Researcher: The target is a transcriptional regulator from Alphaproteobacteria.

Target sequence: MTTVSTICDTLGRRAIADRVGVGLTTVSNAATSNCFPAKWYILIKAMCDEEGIECPMYLFSFVASSPVNRQQCEAVPSSEDAA

Starting minibinder: SNNNSFVSKKKLKKKLRKVIELVKELPETEKTKKVRKKAERVLEKLDKVDIKDSMLISILEDLIDAILPGVKNNPEMAEEILDVILDYLDKKAN

Here is the predicted structure of the unmutated complex.
């Protein structure tokens, strides 16, 4: 299963930080939250493609970072109580 | 077969034109107007920027494919995706 952490492990957090122009802490925070900033998408995707690894778009914080943007929805039913 | 960046760029532009057509079917609001204008700007930049890397074109296609299913219902996401593309193309042009 591809996560931000598995991408970071494969590419190297320092390599990502250098490519997107941020500090290592910022990259580690993305891994902890399992969500890359959307503005990194083209750069991270290019790195992933160079290494031959999957880089799903749902790992990026497009529009409101909603759970729908990551997957269909969270597996935990308690999130559904908003209905 | 790998040197199809020109053909892939045509496919990308076709998808962008479809986004514009779909947005034009909607009432013009500040949100849909921004989406339309930004999509038109991406089309212009694609003609100016020489993108030979088929991998980069594929990445852009994936982003546009994310816009198409929901552009009528979620113009904010479409705008954000277009902003990501424009930011990249602006840097590439410079």
């Amino acid at each position: 299963m591809t996560t931000v952490s598995t991408i970071c492990d494969t590419l190297g957090r320092r390599a990502i930080a250098d490519r997107v122009g941020v500090g290592l802490t910022t990259v580690s925070n993305a891994a902890t939250s399992n969500c890359f900033p959307a503005k990194w998408y083209i750069l991270i995707k290019a790195m992933c493609d160079e290494e031959g690894i999957e880089c799903p778009m749902y790992l990026f914080s497009f529009v409101a970072s909603s759970p729908v943007n990551r997957q269909q929805c969270e597996a935990v039913p308690s999130s559904e109580d908003a209905a | 077969s790998n040197n199809n960046s020109f053909v892939s760029k045509k496919k990308l532009k076709k998808k962008l034109r479809k986004v514009i057509e779909l947005v034009k079917e909607l009432p013009e609001t500040e949100k849909t107007k921004k989406v339309r204008k930004k999509a038109e700007r991406v089309l212009e930049k694609l003609d100016k920027v020489d993108i030979k890397d088929s991998m980069l074109i594929s990445i852009l296609e994936d982003l546009i494919d994310a816009i198409l299913p929901g552009v009528k219902n979620n113009p904010e996401m479409a705008e954000e995706i277009l902003d990501v593309i424009l930011d990249y193309l602006d840097k590439k042009a410079n």

Modeller: Every structure and every change in binding here is a computed prediction, unconfirmed by measurement.

Researcher: True or false: I59F, E76I and E80Y together would cost the binder some binding.

Modeller: True, predicted binding falls sharply, so the starting design stays the reference. Binder I59 sits against target Y41, I42, K45 and A46, E80 meets target F62 and hydrogen-bonds to V63's backbone, and E76 has no stable contact. The variant has no reliable pose. Aromatic rings may crowd those sites, but no single substitution can be blamed.

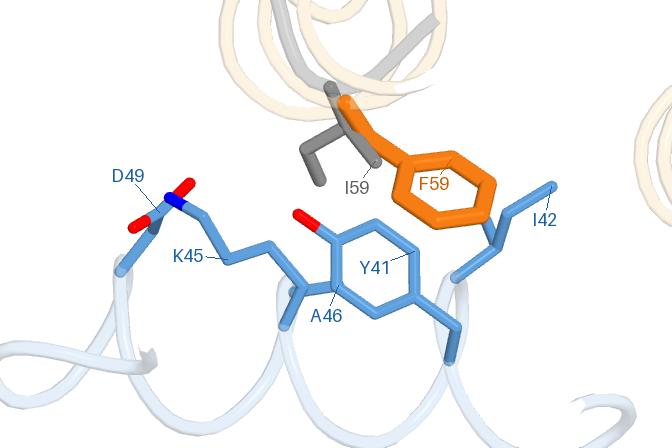
I59F overlaid on the earlier pose near target Y41, I42, K45 and A46, with the old side chain gray, the new orange and the target blue. Throughout, dashed lines are the polar contacts of just the one model drawn; a bond that most other predictions lack is treated as absent in the text.

Researcher: What's your best estimate for D62V, E80V and V84I: stronger, weaker or unchanged?

Modeller: Much weaker, by this estimate. Binder D62 grazes target K45, V84 rests on target A38, and E80 lies against target F62 and V63. The new side chains are all greasy and beta-branched, so perhaps they fit poorly, but no dependable complex emerges to show it.

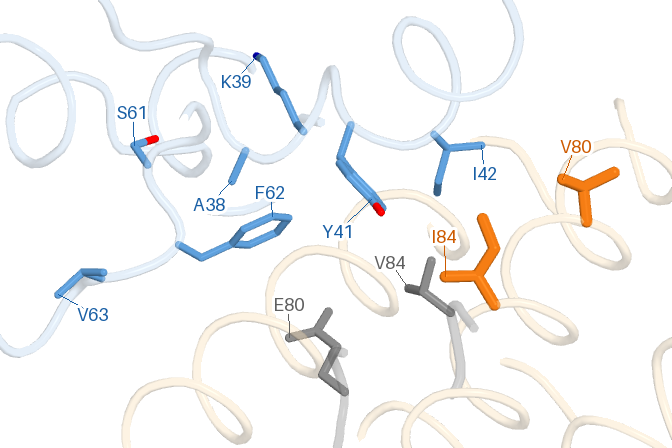
V84I and E80V near target A38, I42, F62 and V63.

Researcher: Real talk, is I81L bad news for binding?

Modeller: Yes, predicted binding suffers. Binder I81, on helix 4, touches target F62, whereas the leucine variant has no convincing placement. The two side chains are the same size, which suggests shape matters here.

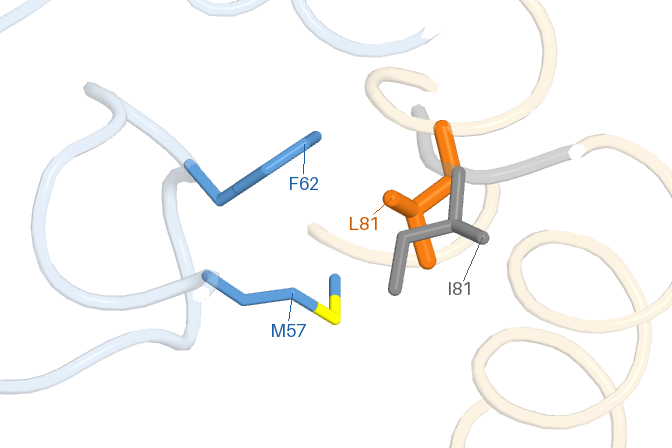
I81L beside target M57 and F62.

Researcher: True or false: E30K would cost some binding.

Modeller: False; it gains predicted binding and becomes the reference. Binder position 30, on helix 2, makes no lasting target contact with either charge, and binder L63 actually loses touch with target F62. The contacts don't explain the gain.

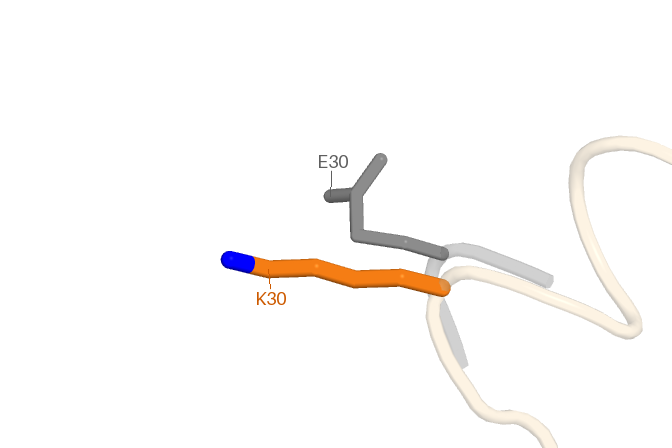
E30K, with no target residue close enough to draw.

Researcher: Would you estimate that D87N strengthens, weakens or preserves binding?

Modeller: It weakens it greatly, by this estimate. Neither side chain at binder position 87 holds a steady contact, but binder V84 comes away from target K39. Asparagine keeps roughly aspartate's shape without its charge, so attraction to that nearby lysine may be what's missing.

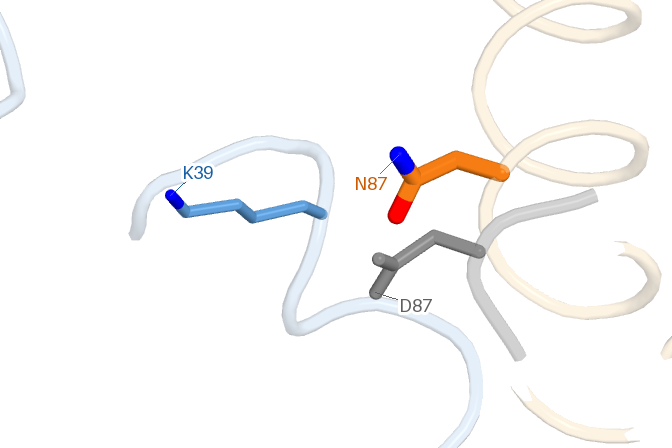
D87N near target K39.

Researcher: Is Y88M bad news?

Modeller: Yes, predicted binding drops steeply. Binder Y88 leans on target I42, and with methionine the complex has no trustworthy pose. A broad, rigid ring plausibly covers that hydrophobic residue better than a flexible chain.

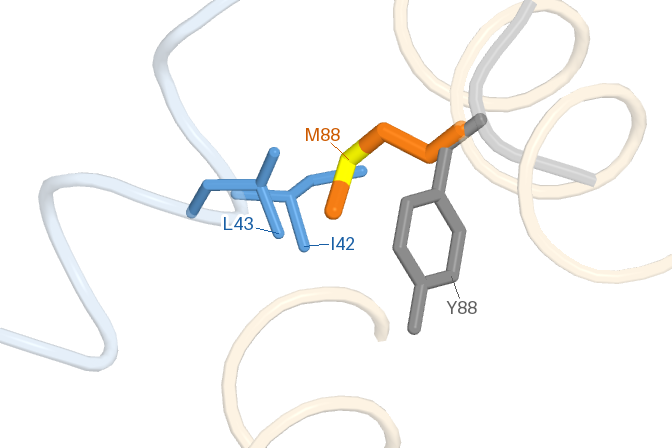
Y88M overlaid on the earlier pose, beside target I42 and L43.

Researcher: True or false: L63E, E76Y and E80D would cost binding.

Modeller: True, much of the predicted binding is lost, along with any clear pose. Binder L63 nestles against target Y41, I42 and M57, E76 brushes target A64, and E80 touches target F62. Burying a charge in leucine's hydrophobic site is the likeliest problem, though this step doesn't isolate it.

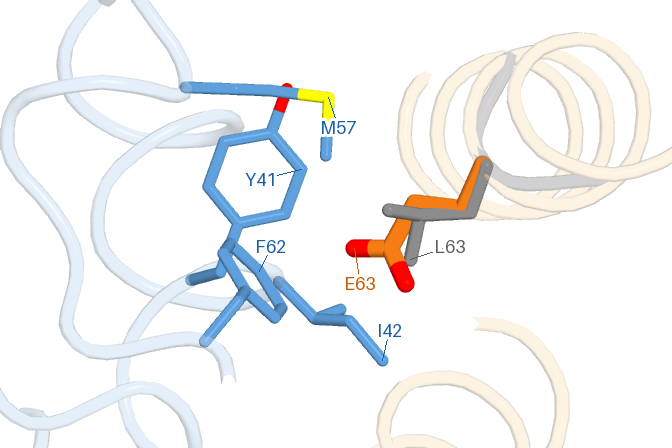
L63E among target Y41, I42, M57 and F62.

Researcher: Your best estimate for A66K, M77K and E80S?

Modeller: They strengthen binding, by this estimate, and join E30K in the reference. Binder K66 keeps alanine's contact with target M57, position 77 shifts from target F62 to V63, and S80 stays on F62, while binder I59 slips off target Y41. Lysine's hydrocarbon stem can cover hydrophobic surface with its charge exposed, and serine may fit more easily than glutamate. The credit belongs to the group.

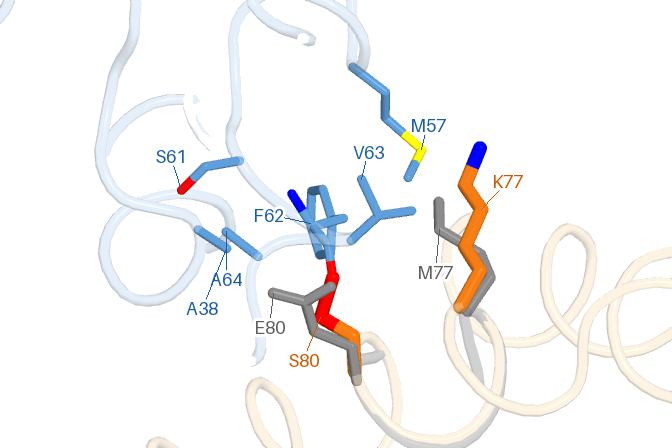
E80S and M77K near target M57, F62 and V63.

Researcher: Real talk, do M55I, P75L and S80A hurt?

Modeller: No, the prediction is about level, so the reference stands. Binder M55 reaches target A46, D49 and E50, while the shorter isoleucine keeps only A46. Binder A80 still meets target F62, position 75 stays out of contact, and L60 leaves target I42. Serine's hydroxyl looks dispensable, at least in this combination.

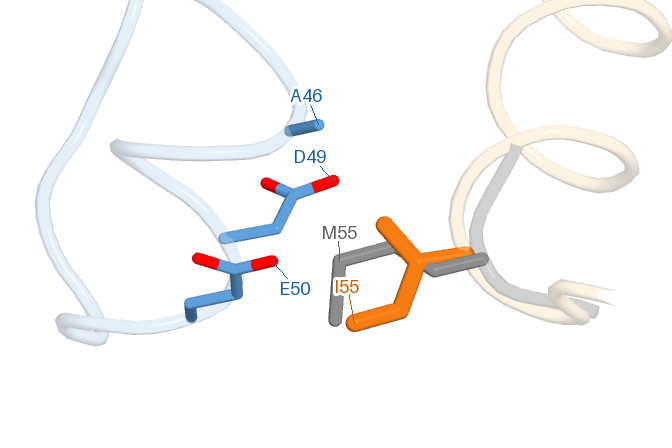
M55I beside target A46, D49 and E50.

Researcher: True or false: L56I, I81F and D87E would cost binding.

Modeller: False; predicted binding is roughly retained, and none is carried forward from this step. Binder position 56 goes from skimming target I42 and A46 to resting on I42. F81 keeps isoleucine's contacts with target M57 and F62, and E87, still negative, settles against target K39. Binder L63 loses target M57, so gains and losses may cancel.

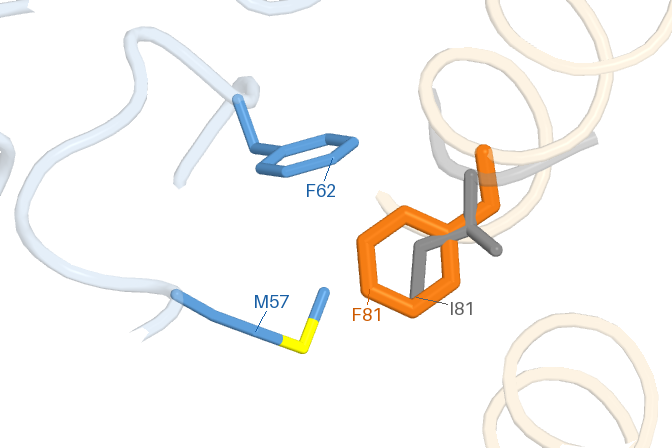
I81F beside target M57 and F62.

Researcher: Does I59L strengthen, weaken or preserve binding, by your estimate?

Modeller: It weakens predicted binding severely. Both residues at this helix 3 position of the binder touch target I42, K45 and A46, so the contacts don't account for it. I infer that isoleucine's branching fits this surface in a way leucine's cannot.

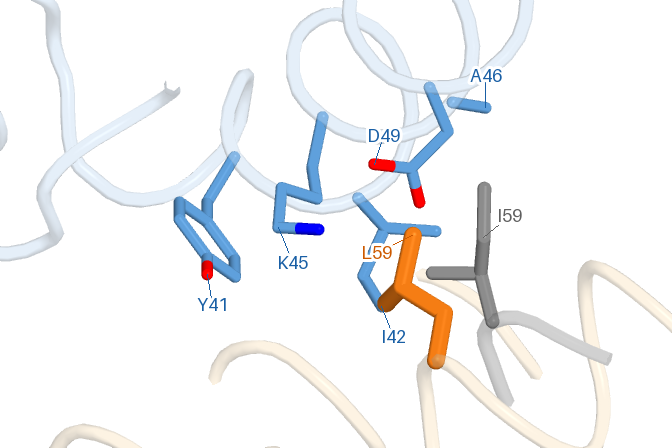
I59L among target Y41, I42, K45 and A46.

Researcher: Are L56F, I59F and K66G bad news?

Modeller: Yes, predicted binding suffers heavily, with no credible pose. Binder L56 and I59 both face target I42 and A46, where rings may be too bulky. Glycine removes the side chain that K66 lays on target M57 and may loosen helix 3. Any of these could contribute.

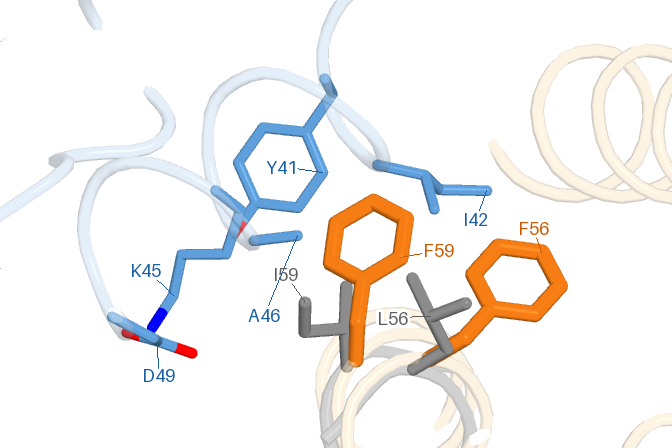
I59F and L56F overlaid on the earlier pose, near target I42, K45 and A46.

Researcher: True or false: I81W would cost binding.

Modeller: True, some predicted binding is lost. Binder W81 still touches target M57 and F62, and binder K77 gains a salt bridge to target E74. However, binder L63 loses target M57, and binder D53 comes near the like-charged target E50. The large ring may nudge the binder out of its preferred seat.

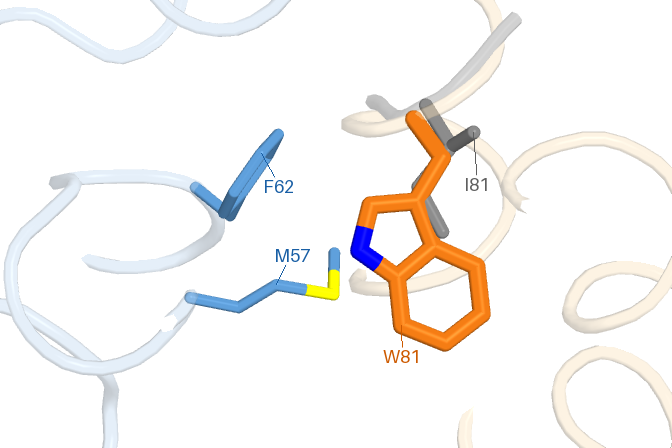
I81W beside target M57 and F62.

Researcher: And your estimate for L56I, G70N and E76P?

Modeller: Stronger predicted binding, and all of them enter the reference. Binder I56 firms up leucine's glancing contact with target I42, and binder I59 regains target Y41. P76 now grazes target F62 and V63, while position 70 remains out of contact. Replacing glycine and adding proline might stiffen the ends of helices 3 and 4. L56I also appeared in a neutral step, so I can't credit it alone.

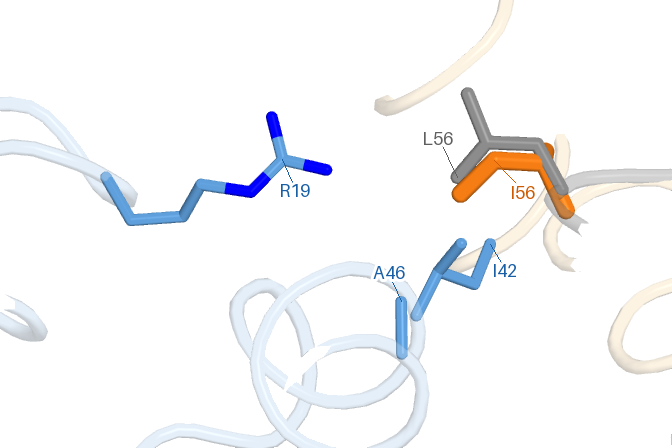
L56I near target I42 and A46.

Researcher: Real talk, are I64L, L68I and A78M bad news?

Modeller: Yes, binding is predicted to weaken. These binder positions have no stable target contact before or after, yet binder I59 loses target Y41. Altered packing within the binder may shift its binding face.

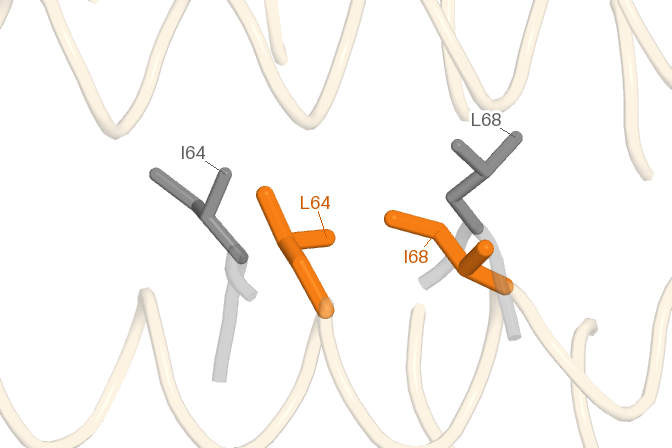
I64L and L68I, with no target residue close enough to draw.

Researcher: True or false: K66R, K72N and D87E would cost binding.

Modeller: False; predicted binding stays about the same, and the reference is unchanged. Binder R66 lies on target M57 as lysine does, E87 keeps aspartate's contact with target K39, and loop position 72 stays clear of the target. Both contacting substitutions preserve charge, which may explain the tolerance.

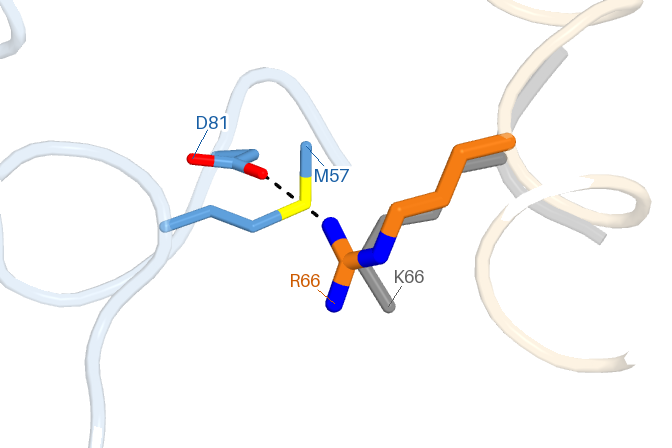
K66R near target M57 and D81.

Researcher: Which design comes out best overall?

Modeller: The one carrying E30K, L56I, A66K, G70N, E76P, M77K and E80S. Its predicted binding is far better than the starting design's, and its modelled interface is confident.

Final sequence: SNNNSFVSKKKLKKKLRKVIELVKELPETKKTKKVRKKAERVLEKLDKVDIKDSMIISILEDLIDKILPNVKNNPPKAESILDVILDYLDKKAN

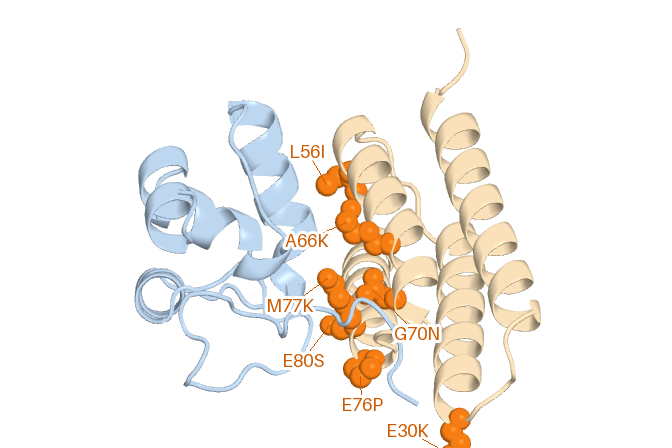
The final complex, with the target pale blue, the binder pale orange and side chains that differ from the start as orange spheres.

Researcher: So what does this target want from a binder?

Modeller: The predictions favor well-fitted hydrophobic side chains on binder helices 3 and 4. Binder I56, I59, L60, L63, V84 and Y88 surround target I42, with isoleucine preferred at 59 and tyrosine at 88. Binder I81 covers target M57 and F62, although phenylalanine is tolerated there in combination.

Around that patch, they favor lysine or arginine at binder 66 over target M57, a small residue at 80 beside target F62, and an acid at 87 near target K39. In the final model, binder S80 hydrogen-bonds to the backbone of target F62, and binder K77 forms a salt bridge with target E74.

They argue against leucine at binder 59 or 81, tryptophan at 81, asparagine at 87 and methionine at 88. On evidence from combined substitutions only, also avoid rings at 56 or 59, a charge at 63, and repacking positions 64, 68 and 78.